Scientist: How does a small helical protein grip a surface where exposed hydrophobic side chains lie among acids and arginines? It has to cover the greasy parts without stranding charges away from water. Our target is an anti-sigma factor antagonist from Actinomadura, and the binder has 75 residues.

Target: MDLWRCGTMSQMQVLERVEGTVTVVTLAGDLALGSAEEVRDRLAGLVRGAVGEGRRDLLLDLAGVDFMDSMGLRVLIHVFRRVQEAGGRMALSAVQPRAGRALDVTGLNASLDIYSTTEEALTALRRPAGR

Starting binder: MTPEEYIERAERGLRRILRIFERLDSAPEPERRLTEEEKAEIREFDRLLFYVADNFPPSADEELRRRFRRIIERL

In silico complex, binder last:
Amino acid sequence: MDLWRCGTMSQMQVLERVEGTVTVVTLAGDLALGSAEEVRDRLAGLVRGAVGEGRRDLLLDLAGVDFMDSMGLRVLIHVFRRVQEAGGRMALSAVQPRAGRALDVTGLNASLDIYSTTEEALTALRRPAGR
Amino acid sequence: MTPEEYIERAERGLRRILRIFERLDSAPEPERRLTEEEKAEIREFDRLLFYVADNFPPSADEELRRRFRRIIERL
């Protein structure tokens, strides 16, 4: 059976690529109750795989994320912790207005490294930590 | 319901969903799934959160953010 055609599963896409020492993950769809736990598990696995290959830094490109709720915030917090435990840095890019509401209301946008574009985030991650 | 009462309900809601998140993080498989009751609690919290954000004056919104940040920072 083709699961993407059955039930109430979210149509969330998770695409990985490598940019130097940074793992870049592009997310598309709603990062919310219907999709969040699968995305969390997928991102945690990608972080573990990257660490095994000597990469610690993670960039989440949120250009395709149109909506995010408290479960989406859980994903960001969980993955942030996994990256920190590996000694890396996490950045977000291209947060859309509606998806950003959850970050604004909770104040998490003050605690996360958020950039307007993926290029700006990559530039920041290329700098040595503490500089 | 007054803005202050909504803020207090939203704060309690946040504490409840954070306990759900803790359960999920510490639960062995196959118990690492949300129950239908837990999903309902999360949906209700999100409804309250965005209702307050959309309908309350800036000062009430600011107070909500302050309370939430205090709770979230302890994670």

Colleague: The structures and binding effects we discuss all come from prediction, with no laboratory measurement behind them. Initially, the binder's first helix faces the target's Arg40, Met71 and Arg74. Its second runs from target Leu33 past Ser70 to Val105, and its third reaches Thr106 and Leu108. Each variant is compared with the parent sequence, the best design so far.

Scientist: What happens with leucine 34 to methionine, phenylalanine 50 to arginine and alanine 53 to serine in the binder?

Colleague: They are predicted to impair binding severely, and no reliable pose emerges. In the parent, Phe50 lies against target Phe67, Asp69, Arg101 and Ala102, while Ala53 touches Val105. Making both polar may spoil that packing, though the changes can't be judged separately.

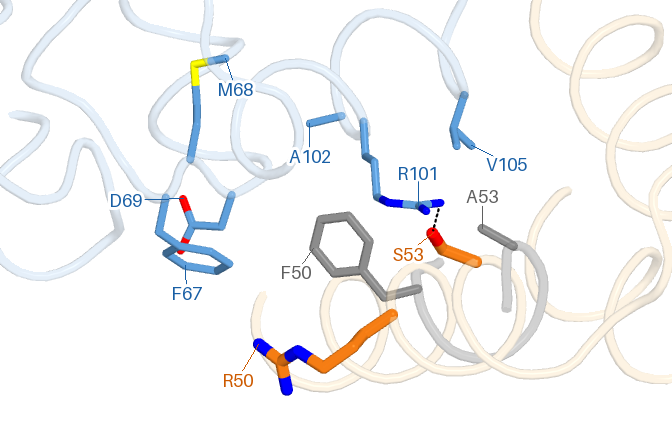
Phenylalanine 50 to arginine and alanine 53 to serine near target Phe67, Arg101 and Val105, with old side chains gray, new ones orange and target residues blue. These views use one predicted model apiece and draw its polar contacts as dashes; a bond that most other predictions lack is treated as absent in the text.

Scientist: And phenylalanine 21 to histidine, threonine 35 to serine, arginine 43 to glutamate and aspartate 54 to arginine?

Colleague: This variant is predicted to bind more tightly and becomes the parent sequence. The pose shifts, and His21 hydrogen-bonds to target Glu37, which phenylalanine cannot do, while staying against Arg74. Glu43 still touches target Leu33, Ser35 has no lasting contact, and position 54 gives up its salt bridge to Arg101. The hydrogen bond may contribute, but it isn't isolated.

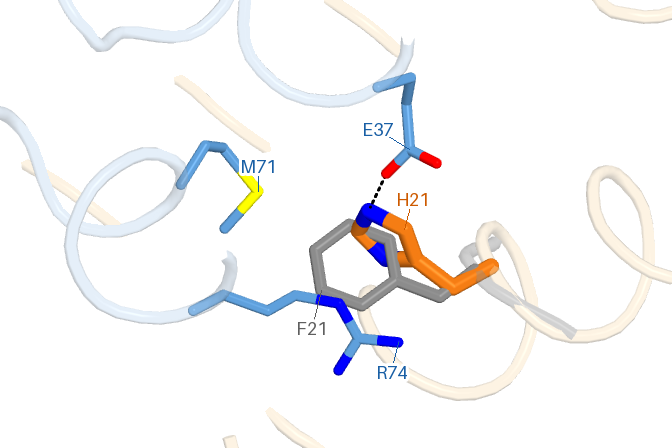
Phenylalanine 21 to histidine, with target Glu37, Met71 and Arg74.

Scientist: What about isoleucine 17 to glutamate?

Colleague: That is predicted to destabilize the complex greatly, leaving no dependable pose. Ile17, in the first helix, only grazes target Met71. A charge may be costly beside that hydrophobic side chain, or may disturb the binder's own fold.

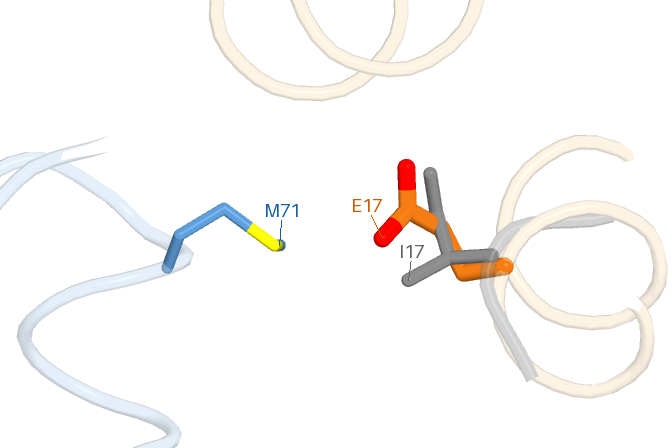
Isoleucine 17 to glutamate, beside target Met71.

Scientist: Suppose we combine histidine 21 to phenylalanine, alanine 27 to lysine, phenylalanine 50 to aspartate and leucine 75 to isoleucine.

Colleague: The combination is predicted to bind far more weakly. In a shifted pose, Asp50 pairs with target Arg101 but abandons the ring's broad contact with Leu73, Ala102, Val105 and Thr106. Position 21 also loses its hydrogen bond to Glu37. Plausibly, a salt bridge is poor compensation for uncovering that patch.

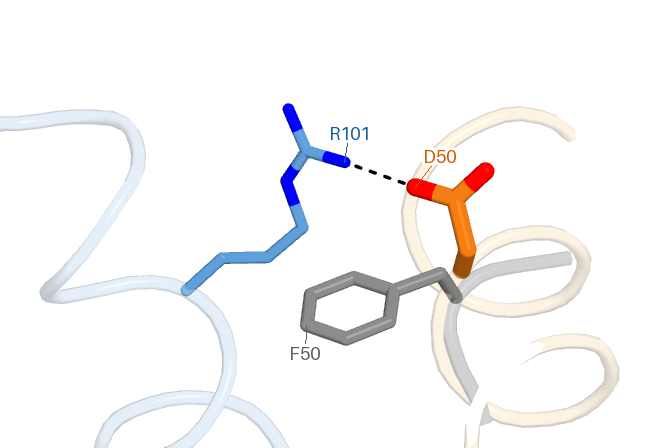
Phenylalanine 50 to aspartate, with target Arg101.

Scientist: And leucine 75 to isoleucine alone?

Colleague: It is predicted to impair binding, so leucine stays. This last residue of the binder keeps its backbone hydrogen bond and packing with target Arg74, but loses Ile77. Isoleucine branches closer to the backbone, which may make it a poorer fit here.

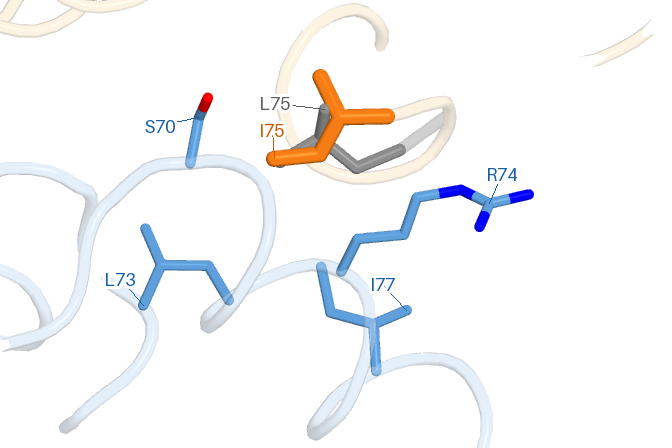
Leucine 75 to isoleucine, near target Arg74 and Ile77.

Scientist: What does leucine 24 to arginine do?

Colleague: It is predicted to stabilize the complex and is carried forward. Leu24, in the first helix, simply rests against target Glu37. Arginine preserves that contact and adds salt bridges to Glu37 and Asp41. Matching this acidic patch apparently outweighs the proximity of the target's positive Arg40.

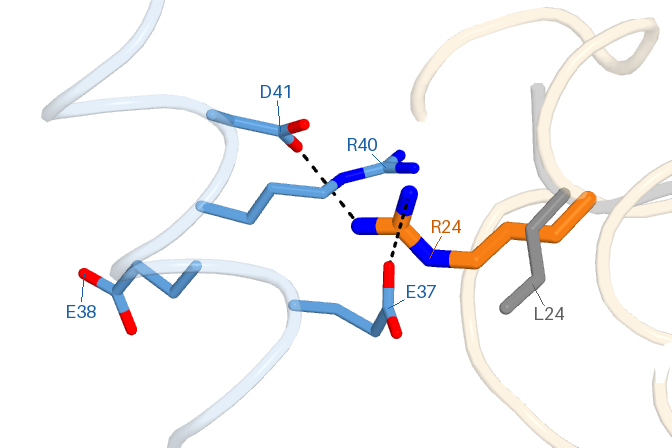
Leucine 24 to arginine, with target Glu37, Glu38, Arg40 and Asp41.

Scientist: How about histidine 21 to phenylalanine, leucine 34 to tyrosine, alanine 53 to phenylalanine and isoleucine 72 to phenylalanine?

Colleague: Together they are predicted to impair binding heavily. Tyr34 gains a hydrogen bond to target Glu37 and Phe53 reaches Arg101, but position 21 loses its own bond to Glu37, and position 72 loses Leu108. The pose shifts, taking Phe50 off target Ser70 and Leu73. The added bulk may keep the helices from seating well.

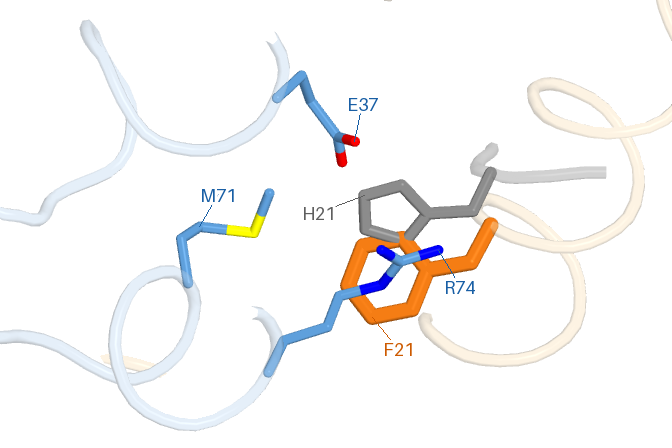
Histidine 21 to phenylalanine, near target Glu37, Met71 and Arg74.

Scientist: Take histidine 21 to aspartate, aspartate 25 to glutamine, aspartate 46 to serine and leucine 75 to tyrosine.

Colleague: Much weaker binding is predicted, in a different pose. Asp21 pairs with target Arg74, and Tyr75 still meets Arg74 and Ile77. However, position 25 loses its salt bridge to Arg40, position 46 its hydrogen bonds to Ser70, and position 21 its bond to Glu37. Those polar links may help fix the binder's orientation.

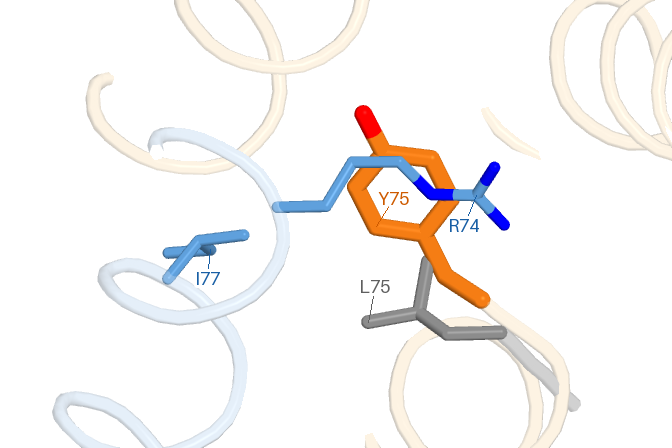
Leucine 75 to tyrosine, with target Arg74 and Ile77.

Scientist: What about phenylalanine 68 to tyrosine?

Colleague: That is predicted to destabilize the complex sharply. Either ring, projecting from the third helix, touches target Thr106, so the contacts don't explain it. Perhaps the added hydroxyl is buried without a partner.

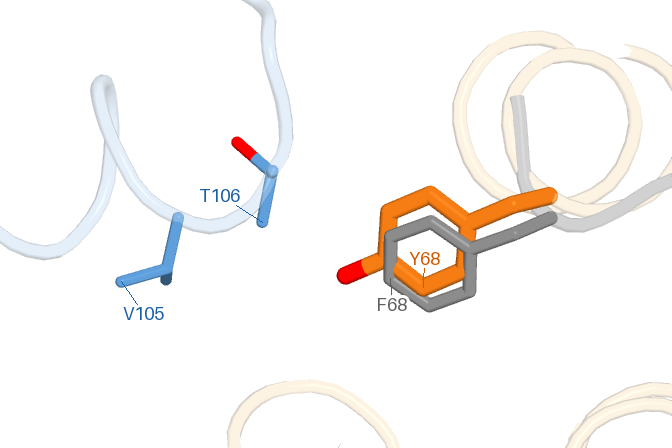
Phenylalanine 68 to tyrosine, near target Val105 and Thr106.

Scientist: And arginine 24 to asparagine, arginine 32 to glutamine and lysine 39 to glycine?

Colleague: This variant is predicted to bind far more weakly. Asn24 hardly reaches target Glu37, and the salt bridges from positions 24 and 32 to the acidic patch disappear. Gly39 retains little of lysine's contact with target Leu33 and may also loosen the second helix.

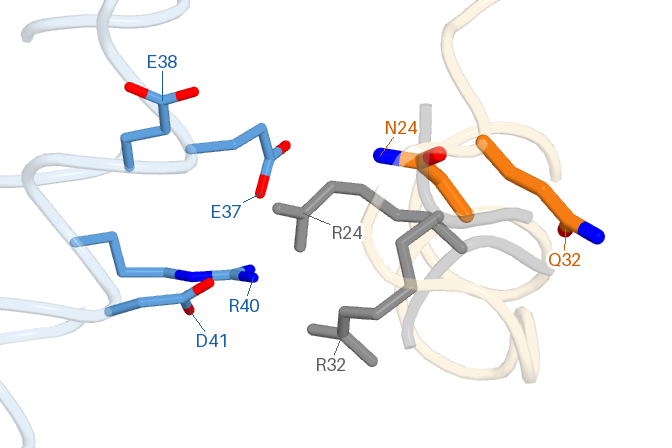
Arginine 24 to asparagine and arginine 32 to glutamine, by target Glu37 and Asp41.

Scientist: What if it's arginine 24 to lysine, arginine 32 to tyrosine and lysine 39 to leucine?

Colleague: These too are predicted to impair binding greatly. Lys24 pairs with target Glu37 and Leu39 keeps contact with Leu33, but neither position 24 nor 32 now bridges to Asp41. That suggests Asp41 needs a partner, which arginine's long, broad tip may supply more readily than lysine's.

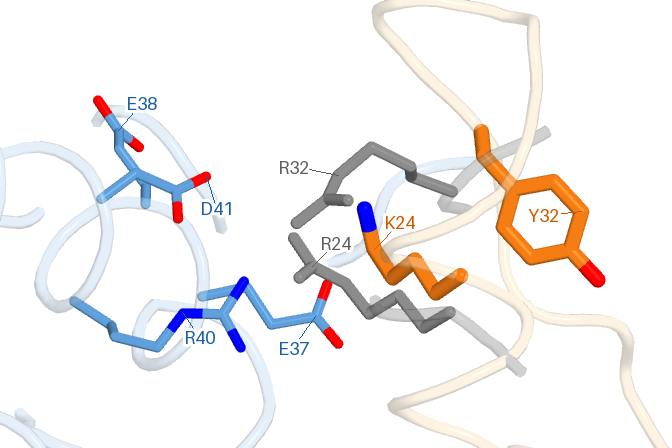
Arginine 24 to lysine and arginine 32 to tyrosine, by target Glu37 and Asp41.

Scientist: Consider histidine 21 to phenylalanine, arginine 24 to isoleucine, aspartate 46 to serine and phenylalanine 50 to leucine.

Colleague: The set is predicted to destabilize the complex severely, with no trustworthy pose. It removes the parent's polar groups facing target Glu37 and Asp41, the carboxylate at Ser70, and the ring over Leu73 and Val105. Any of these losses could matter.

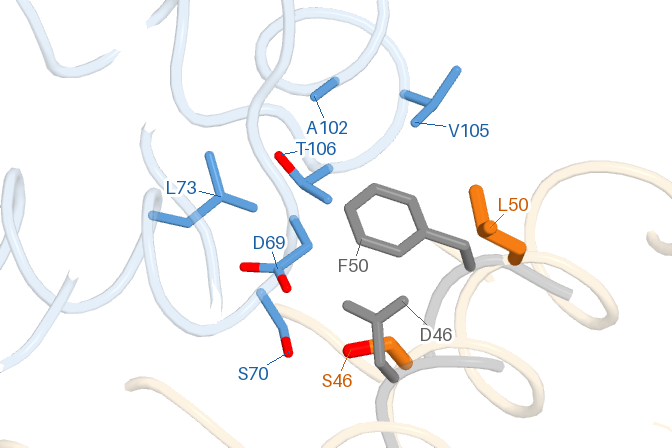
Phenylalanine 50 to leucine and aspartate 46 to serine, near target Ser70, Leu73 and Val105.

Scientist: And aspartate 25 to asparagine, isoleucine 42 to leucine, glutamate 43 to arginine and phenylalanine 50 to tyrosine?

Colleague: Far weaker binding is predicted, again without a settled pose. Asn25 lacks the charge that pairs with target Arg40, Leu42 reshapes a side chain lying against Leu33 and Met71, and Tyr50 brings a hydroxyl to a largely nonpolar patch. The cause can't be narrowed to one change.

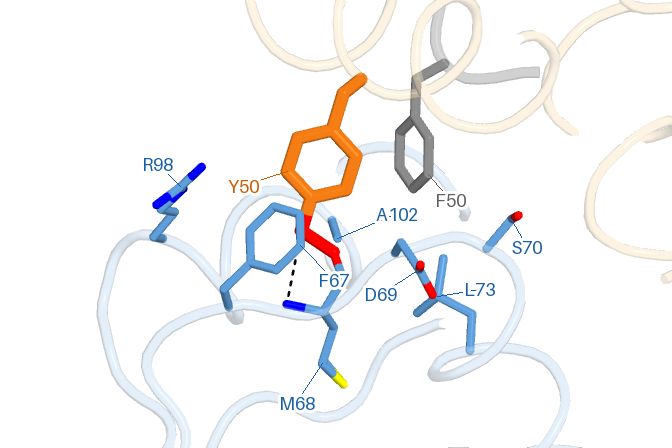
Phenylalanine 50 to tyrosine, among target Phe67, Asp69, Leu73 and Ala102.

Scientist: What about aspartate 46 to leucine by itself?

Colleague: It is predicted to impair binding drastically, and no convincing pose remains. Asp46, in the second helix, sits near the target's similarly charged Asp69, but hydrogen-bonds to both the backbone and side chain of Ser70. Leucine can do neither. Those bonds seem worth more than any repulsion costs, which also fits both serine variants.

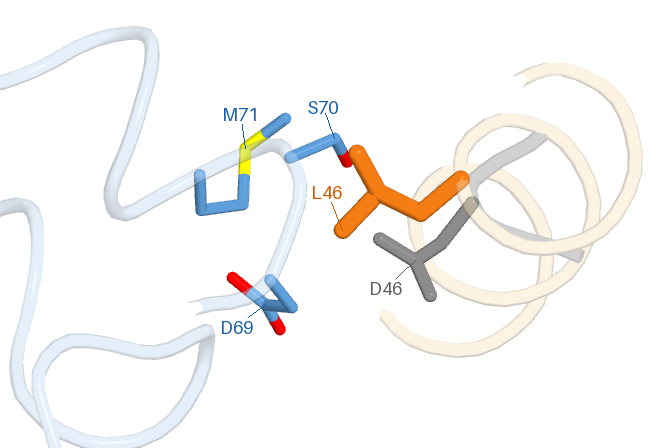
Aspartate 46 to leucine, with target Asp69, Ser70 and Met71.

Scientist: How do proline 3 to methionine, arginine 32 to lysine and leucine 34 to phenylalanine fare?

Colleague: They are predicted to improve binding, giving a new parent sequence. In the binder's loop, Leu34 only brushes target Leu33, whereas Phe34 lies against both Leu33 and Glu37. Met3 and Lys32 make no lasting target contact. The bridge from position 32 to Asp41 goes, as does Arg24's bridge to Glu37, but Arg24 still pairs with Asp41. Fuller loop packing is a plausible reason, though it isn't isolated.

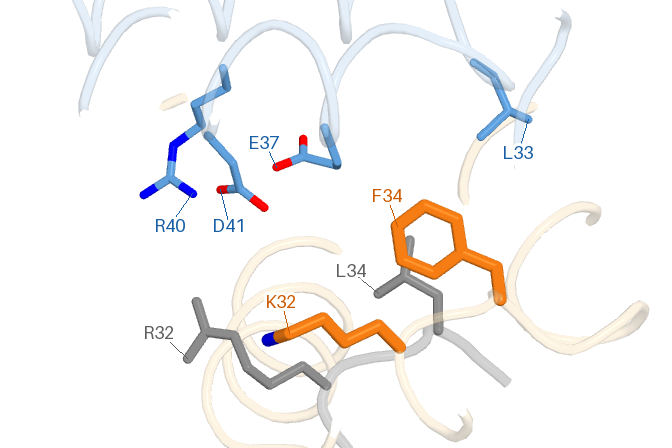
Leucine 34 to phenylalanine and arginine 32 to lysine, near target Leu33, Glu37 and Asp41.

Scientist: And isoleucine 17 to alanine?

Colleague: Predicted binding is essentially unchanged, and the parent sequence stays. The faint contact with target Met71 disappears, while binder Phe34 now touches that residue. So glutamate's penalty here probably comes from its charge rather than from losing isoleucine.

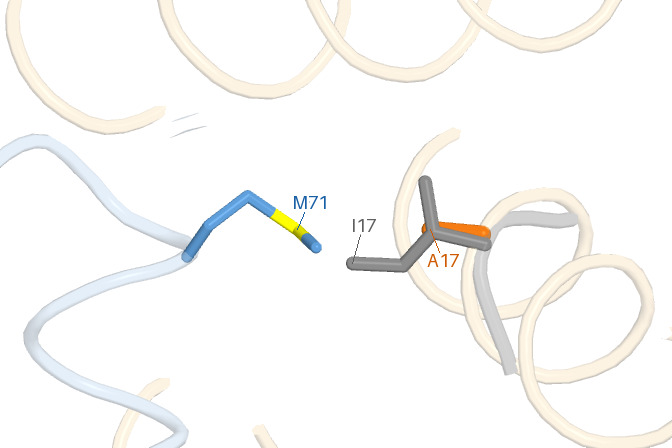
Isoleucine 17 to alanine, beside target Met71.

Scientist: What about glutamate 73 to glutamine?

Colleague: It is predicted to leave binding about the same and isn't kept. This third-helix residue hydrogen-bonds to target Arg81 through its backbone, which glutamine does equally, so its charge seems unimportant.

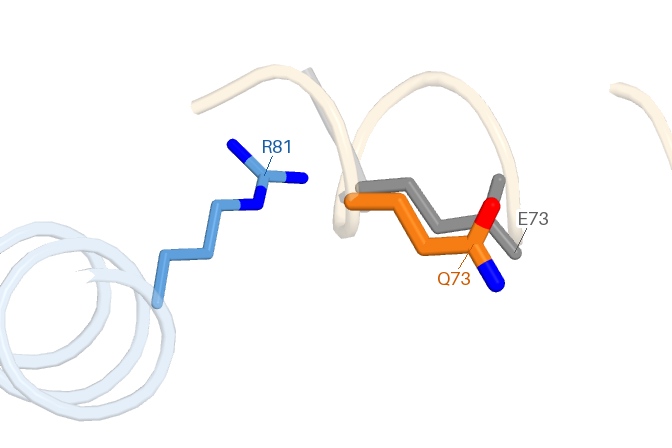
Glutamate 73 to glutamine, with target Arg81.

Scientist: Which design comes out best overall?

Colleague: The parent sequence carrying Met3, His21, Arg24, Lys32, Phe34, Ser35, Glu43 and Arg54. It is predicted to bind far more tightly than the starting design, with a confidently modelled interface.

Final binder: MTMEEYIERAERGLRRILRIHERRDSAPEPEKRFSEEEKAEIEEFDRLLFYVARNFPPSADEELRRRFRRIIERL

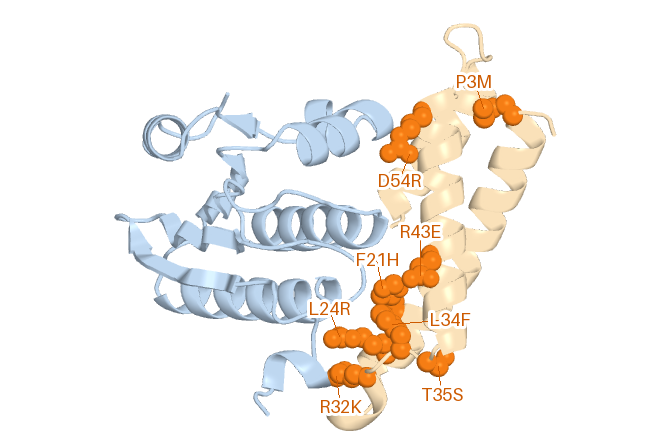
The final complex, with the target pale blue, the binder pale orange and side chains that differ from the start as orange spheres.

Scientist: So what does this target want from a binder?

Colleague: The predictions favor aspartate at binder position 46 to hydrogen-bond with target Ser70, arginine at 24 to pair with Asp41, and leucine at 75 against Ile77. They also favor phenylalanine at 68, for less obvious reasons.

Evidence from combined changes supports Phe50 covering the target's Leu73, Ala102, Val105 and Thr106, His21 bonding to Glu37, Asp25 pairing with Arg40, and Phe34 and Ile42 lying against Leu33.

The predictions argue against an acid at binder position 17, a hydroxyl on the ring at 68, leucine at 46 and isoleucine at 75. More tentatively, they discourage replacing Phe50, leaving target Asp41 unpaired, or adding several bulky rings at once.